The target is an Rrf2 family transcriptional regulator: MNHLLNISEGCSLAFHGLALIAENAPKRLNVKSVAAELQASEAHLAKVFQRLNKAGIISSVRGPSGGFVLNGPADEVSFLNVYEALEGVIKLNRCPLGKAVCSFNKCIFQGKLTKITRDMYKALDEIKLSDFTAEKN

The starting binder is a nanobody (VHH) of 117 residues: QVQLAESGGGLVQPGGSLRLSCSASGGNLVILSMGWYRQAPGKQRELVASISTGVDGKTNYADSVKGRFTISRDNVEKRVYLEMNNLKPEDTAVYYCNARTYVGDYWGQGTQVTVSS

Folding the sequences together gives this model.
């Protein structure tokens, strides 16, 4: 099946995993329990969470009762922060297809792909982890 | 770790202008906002201006600089600028670049701005 919008599996795991962490805060969740809930590979999720830890978004506690927690207030963590931590900074002033040189004087997409990219950028910034905390539910 | 490098300070007469620049480098930490603080001799460090890294780039200014100072950013280069116009002697201070992250704040070495006749 081909989807029009493709988010990497790593980025999808990050979004859903962090939503679960935010929903359950201050209770710690370990990789095993999050992977089971998401029906995901523990190894892949662990790598994703390690990258989120290096970006400063989450912290881990080692040991049998260990797990992950958000480093700061959930209303300060956006899905844009998460996306850029995993995929790199989005360059909005460039061709959405990444072309350095274009054969045409005017964009053949009539600026429509640029608008979609900017709308997605804004949407990711507007989704905060506080949207998923128990207080919101 | 985040490393911050400031430039653009100096000596200027009242009514003059300066442009400060700061770039952030190093580490994989997410930067939530960048900004400028200042500290005059015998005073505490105070916020001058800040700008968030989100789409809307929300700004915050100290009342004493509103209308005279403008903060702006370059998201791709992780760089922030402070345009300082109509400078007054009370603006004399060491200006520090700041980057706020989820694990704490990072600071530059500071650049001296002196407004004097």
């Amino acid at each position: 099946m081909n989807h029009l919008l493709n988010i990497s599996e790593g980025c999808s795991l990050a979004f859903h995993g962090l939503a679960l962490i935010a929903e359950n805060a201050p209770k710690r969740l370990n990789v095993k329990s999050v992977a089971a809930e998401l029906q995901a590979s523990e190894a892949h999720l662990a790598k994703v969470f390690q990258r989120l830890n290096k970006a400063g978004i989450i912290s881990s506690v080692r040991g049998p009762s260990g797990g992950f927690v958000l480093n700061g207030p959930a209303d300060e963590v956006s899905f844009l922060n998460v996306y850029e931590a995993l995929e790199g900074v989005i360059k909005l002033n460039r061709c959405p297809l990444g072309k350095a040189v274009c054969s045409f004087n005017k964009c053949i997409f009539q600026g429509k792909l640029t608008k979609i990219t900017r709308d997605m950028y804004k949407a990711l910034d507007e989704i905060k982890l506080s949207d998923f905390t128990a207080e919101k539910n | 770790q985040v490393q911050l490098a400031e430039s653009g300070g100096g000596l200027v007469q009242p009514g003059g202008s300066l442009r400060l620049s700061c770039s952030a480098s190093g580490g994989n930490l997410v930067i939530l906002s960048m900004g400028w603080y200042r500290q005059a001799p015998g005073k505490q460090r105070e916020l001058v201006a800040s700008i968030s890294t989100g789409v809307d780039g929300k700004t915050n200014y100290a009342d004493s600089v509103k209308g005279r100072f403008t903060i702006s950013r370059d998201n791709v280069e992780k760089r922030v600028y402070l345009e300082m116009n109509n400078l007054k002697p009370e603006d004399t201070a060491v200006y520090y670049c700041n980057a706020r992250t989820y694990v704490g704040d990072y600071w530059g070495q500071g650049t001296q701005v002196t407004v004097s006749s």

The site spans helices and loops of the target. In the binder's CDR1, Val30 makes a backbone-to-backbone hydrogen bond with target Ala55. In CDR2, Val55 rests against target Tyr121, Lys122 and Asp125. CDR3 meets the target loops around Gly56 and Glu76, and the binder's framework Val76 lies against target Lys91. Numbering runs sequentially along each chain, and all mutations are in the binder. Every structure and binding outcome here comes from computation, not experiment.

What happens on changing valine 103 to asparagine, at a CDR3 position that rests against target Gly56?

Prediction: The mutant scores far below the starting design, and no reliable complex emerges. With CDR3 as it stands, a polar amide may be a poor substitute for a small nonpolar contact with the target loop. Val103 stays.

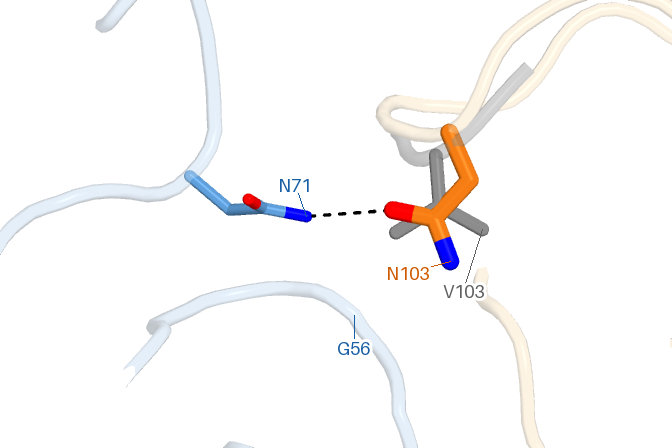
Valine 103 to asparagine near target Gly56 and Asn71, with the old side chain gray, the new one orange and target residues blue. In every panel, a dashed line is a polar contact in that particular model; some don't hold up in repeat predictions, and the text doesn't count them.

Binder Gly54, in CDR2, only grazes target Asp125. How does glycine 54 to serine fare?

Prediction: It scores about level with the starting design, which remains the running best. Serine brushes Asp125 just as lightly, so its small side chain seems to fit without adding anything.

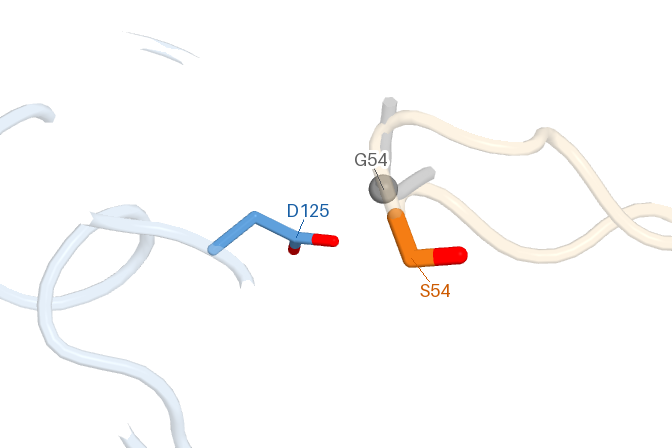
Glycine 54 to serine beside target Asp125.

In CDR3, binder Arg100 forms a salt bridge with target Glu76. What follows from arginine 100 to isoleucine?

Prediction: This mutant is predicted to bind far more weakly and is dropped. It cannot be placed on the target with confidence. A branched hydrocarbon is probably a poor neighbor for the acidic Glu76, compared with a long, positively charged side chain.

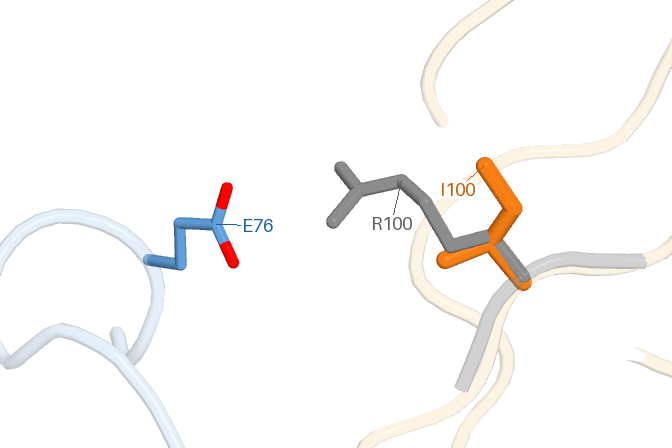
Arginine 100 to isoleucine near target Glu76, overlaid on the earlier pose.

What if leucine 29 to arginine, leucine 32 to serine and tyrosine 102 to asparagine come together? In CDR1, Leu29 skims target Lys54, Ala55 and Gly56, and Leu32 skims target Glu76 and Asn81. In CDR3, Tyr102 lies across target Gly56, Ile57, Glu76 and Val77, hydrogen bonding to Asn81 and the Glu76 backbone.

Prediction: The combination falls far below the running best, with no dependable binding arrangement. Replacing two leucines and an aromatic ring with polar groups may remove too much packing surface, though no single mutation can be blamed.

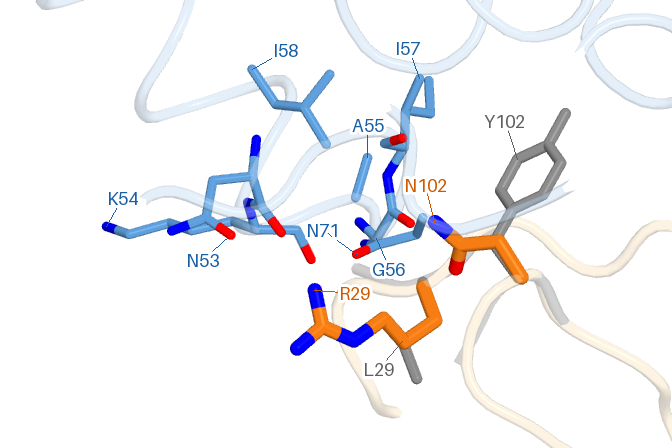
Tyrosine 102 to asparagine and leucine 29 to arginine, overlaid on the earlier pose near target Lys54, Gly56 and Ile57.

How does leucine 32 to isoleucine do alone, where the binder's leucine lightly touches target Glu76 and Asn81?

Prediction: The mutant is predicted to bind more tightly and becomes the running best. Ile32 keeps only a glancing contact with target Glu76, so the contacts do not explain the gain. Branching closer to the backbone might subtly shape CDR1.

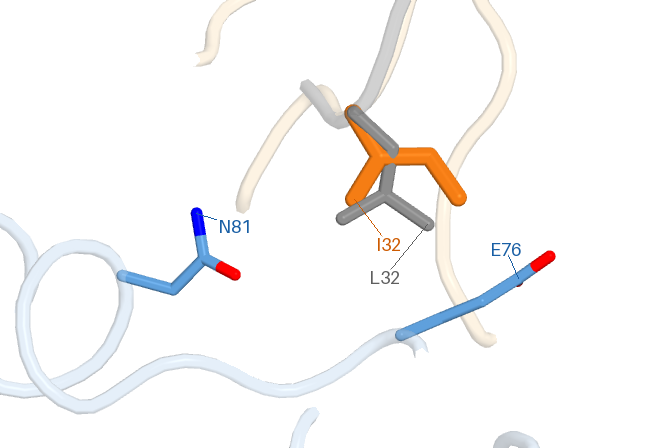
Leucine 32 to isoleucine beside target Glu76 and Asn81.

Binder Asn28, in CDR1, sits against target Lys54. What does asparagine 28 to tyrosine do?

Prediction: It scores below the running best, so Asn28 stays. The ring still meets Lys54, but binder Val103 loses its contact with target Gly56. The larger side chain may shift the binder enough to loosen another loop.

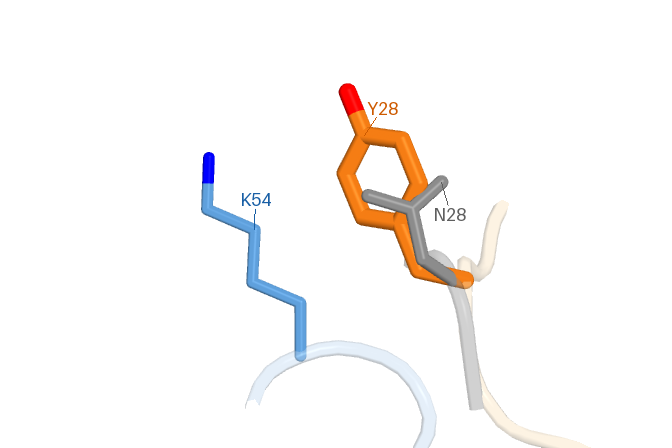
Asparagine 28 to tyrosine beside target Lys54.

What comes of combining asparagine 28 to histidine, leucine 29 to glycine and valine 30 to isoleucine in CDR1? Asn28 leans on target Lys54, and Leu29 grazes target residues 54 to 56. Val30 hydrogen bonds to the target's Ala55 backbone and nestles against Ala55, Ile57 and Asn81.

Prediction: Binding is predicted to be far weaker, and the mutant has no trustworthy placement. Glycine may make the loop too flexible, or isoleucine may crowd a snug site, but their effects cannot be separated. None of these mutations is kept.

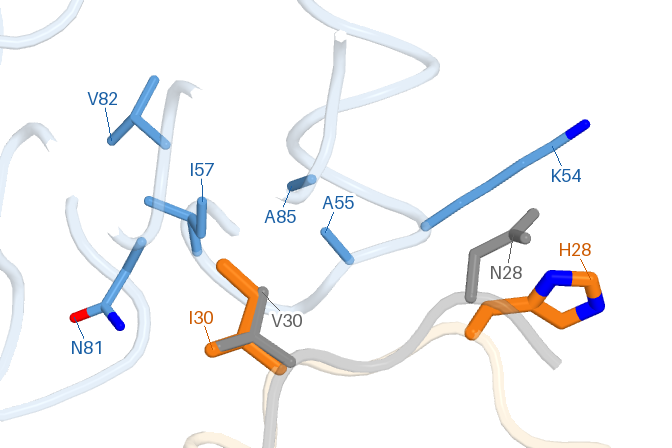
Valine 30 to isoleucine and asparagine 28 to histidine near target Lys54, Ala55, Ile57 and Asn81.

How does the binder respond to arginine 100 to lysine, at the salt bridge with target Glu76?

Prediction: The mutant scores about the same as the running best, and Arg100 is retained. Lysine makes no lasting target contact, and binder Val30 stops packing against target Ala55. The salt bridge itself therefore looks dispensable here. A flexible, positive side chain near Glu76 may be enough.

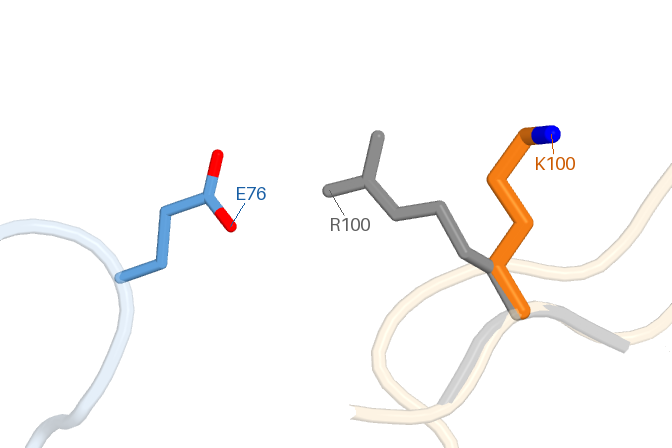
Arginine 100 to lysine near target Glu76.

Binder Tyr102 covers target Gly56, Ile57, Glu76 and Val77, with hydrogen bonds to Asn81 and the Glu76 backbone. What is the effect of tyrosine 102 to threonine?

Prediction: The mutant scores above the running best, and Thr102 is carried forward with Ile32. Threonine hydrogen bonds to the target's Gly56 backbone, rests on Asn71 and pairs backbone to backbone with Gly72. Binder Ile32 now presses on target Glu76, while binder Val30 and Val103 lose their packing against target Ala55 and Gly56, respectively. A compact residue with a hydroxyl may let CDR3 settle closer to the target's exposed loop backbone.

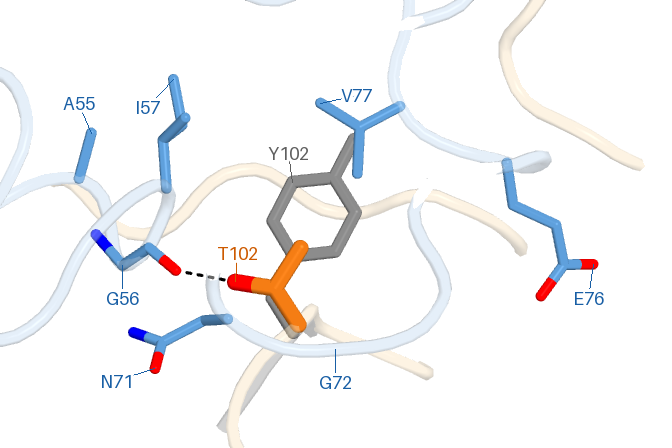
Tyrosine 102 to threonine among target Gly56, Ile57, Asn71, Gly72 and Glu76.

What about leucine 29 to methionine, isoleucine 32 to tyrosine and arginine 100 to phenylalanine together? Leu29 skims target residues 54 to 56, while Ile32 and Arg100 both meet target Glu76, by packing and by a salt bridge.

Prediction: This mutant lands far below the running best, with no convincing complex, and is set aside. Two aromatic rings may crowd Glu76 while depriving it of a positive neighbor, though methionine could also contribute.

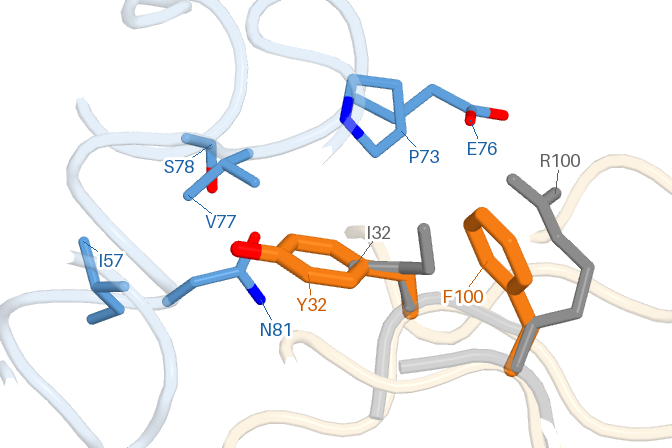
Arginine 100 to phenylalanine and isoleucine 32 to tyrosine, overlaid on the earlier pose near target Pro73, Glu76 and Val77.

Binder Val30 holds the target's Ala55 backbone and touches Ile57 and Asn81, while binder Ile32 and Arg100 engage target Glu76. How do valine 30 to tryptophan, isoleucine 32 to histidine and arginine 100 to phenylalanine fare together?

Prediction: The mutant is predicted to bind far more weakly and is discarded. Its position on the target is uncertain. Tryptophan may be too large for valine's place, and position 100 again loses its charge, but neither cause is isolated.

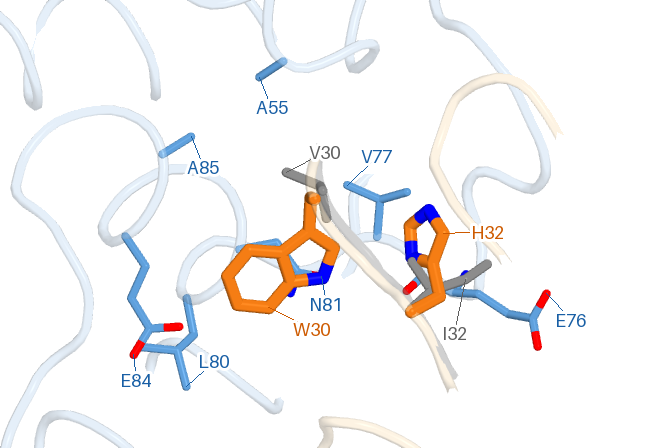
Valine 30 to tryptophan and isoleucine 32 to histidine, overlaid on the earlier pose near target Ala55, Glu76 and Asn81.

What results from isoleucine 32 to leucine, glycine 54 to serine and valine 103 to asparagine? In the running best, Ile32 presses on target Glu76, Gly54 grazes target Asp125, and Val103 rests on target Asn71.

Prediction: Tighter binding is predicted, and all three mutations enter the running best. Leu32 lies against target Pro73 and Glu76, Ser54 brushes target Asp125 and Lys128, and Asn103 just reaches target Asn71. Binder Thr102 trades its earlier contacts for packing against target Gly56, a hydrogen bond to the target's Ala55 backbone, and another from its own backbone to target Asn71.

Earlier, Asn103 alone scores far below valine, and Leu32 below isoleucine. Those comparisons have tyrosine at binder position 102, so threonine may change what suits its neighbors. The gain belongs to the combination.

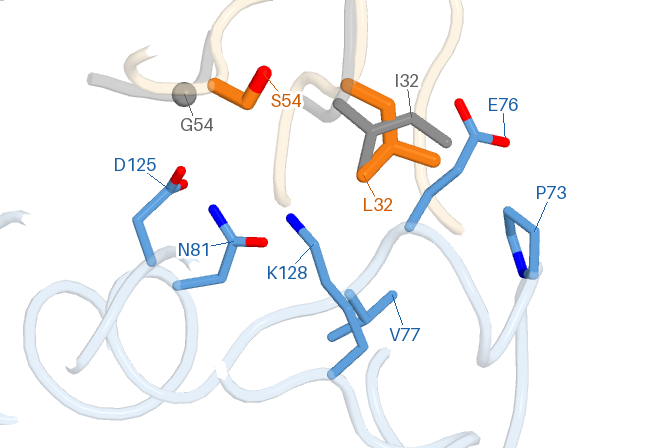
Isoleucine 32 to leucine and glycine 54 to serine with target Pro73, Glu76, Asp125 and Lys128.

Binder Asn28 leans on target Lys54, Ser54 skims target Asp125 and Lys128, and Arg100 pairs with target Glu76. What happens with asparagine 28 to arginine, serine 54 to arginine and arginine 100 to lysine?

Prediction: The mutant scores far below the running best and is not kept. Arg28 only grazes target Lys54 and Ala55, while Lys100 preserves the salt bridge. Arg54 forms a salt bridge with target Asp125, touches Lys128, and hydrogen bonds to target Ser78, Asn81 and the Glu76 backbone. These added contacts do not explain the drop. Fitting so long a side chain may strain CDR2, but the other mutations could matter too.

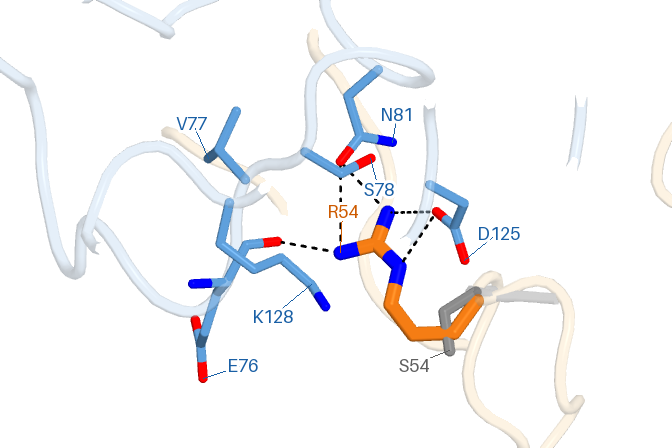
Serine 54 to arginine among target Glu76, Ser78, Asn81, Asp125 and Lys128.

What does serine 54 to tyrosine do by itself, where serine lightly contacts target Asp125 and Lys128?

Prediction: It is predicted to bind far more weakly, so Ser54 stays. The tyrosine lies against target Glu76 and hydrogen bonds to its backbone. Arginine reaches that same backbone, which suggests that large residues here intrude on a region already served by binder Leu32 and Arg100.

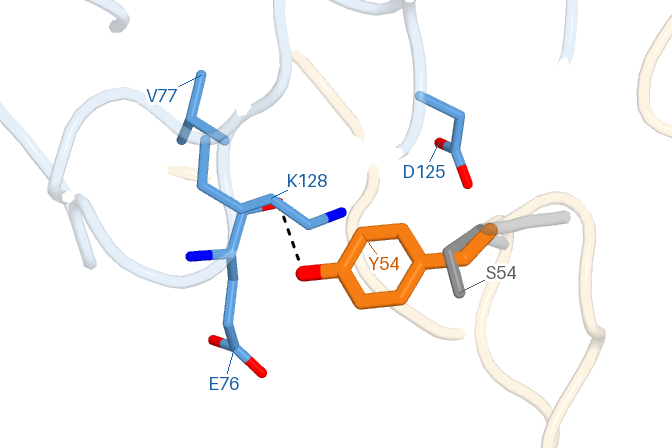
Serine 54 to tyrosine near target Glu76, Val77, Asp125 and Lys128.

How do leucine 29 to isoleucine, threonine 101 to valine and threonine 102 to phenylalanine perform together? Leu29 brushes target residues 54 to 56, and Thr101, in CDR3, has no consistent target partner. Thr102 rests on target Gly56 and hydrogen bonds with target Ala55 and Asn71.

Prediction: The running best stands, as this mutant scores far below it. Ile29 sits against target Ala55, and Val101 still lacks a steady contact. Phe102 spreads over target Gly56, Ile57, Asn71, Gly72, Pro73 and Val77 but makes neither hydrogen bond. Broader packing may not repay the lost polar contacts, although phenylalanine is not tested alone.

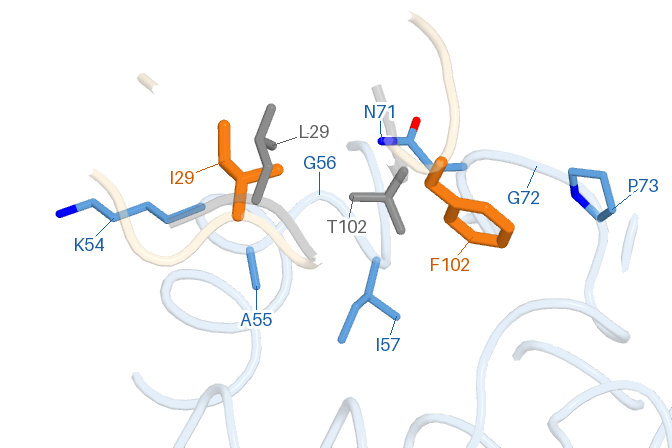
Threonine 102 to phenylalanine and leucine 29 to isoleucine near target Ala55, Gly56, Asn71 and Pro73.

The best design overall carries glycine 54 to serine, tyrosine 102 to threonine and valine 103 to asparagine, with position 32 back at leucine. It is predicted to bind far more tightly than the starting design, and its interface is modelled with confidence.

Its sequence is: QVQLAESGGGLVQPGGSLRLSCSASGGNLVILSMGWYRQAPGKQRELVASISTSVDGKTNYADSVKGRFTISRDNVEKRVYLEMNNLKPEDTAVYYCNARTTNGDYWGQGTQVTVSS

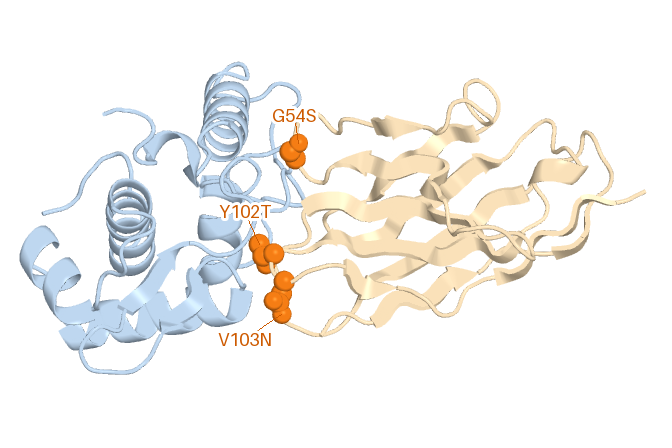
The final complex, with the target pale blue, the binder pale orange and the side chains that differ from the start as orange spheres.

The predictions favor a binder that meets this target's exposed backbone with compact residues. Binder Val30 hydrogen bonds to target Ala55 and fits against Ile57 and Asn81, while binder Thr102 engages target Ala55, Gly56 and Asn71. Around target Glu76, they favor a long, positive side chain at binder position 100 and an aliphatic one at 32. Binder Asn28 rests on target Lys54. Binder Val55, against target Tyr121 and Asp125, and binder Val76, against target Val89 and Lys91, complete the interface, though neither is varied.

The predictions also favor keeping binder position 54 small, and avoiding tyrosine at 28 and hydrophobic residues at 100. Aromatic residues at 30 and 32 appear only in combinations, which score poorly. At 102, threonine is preferred to a ring, and asparagine at 103 is favored only in the company of Thr102, Leu32 and Ser54.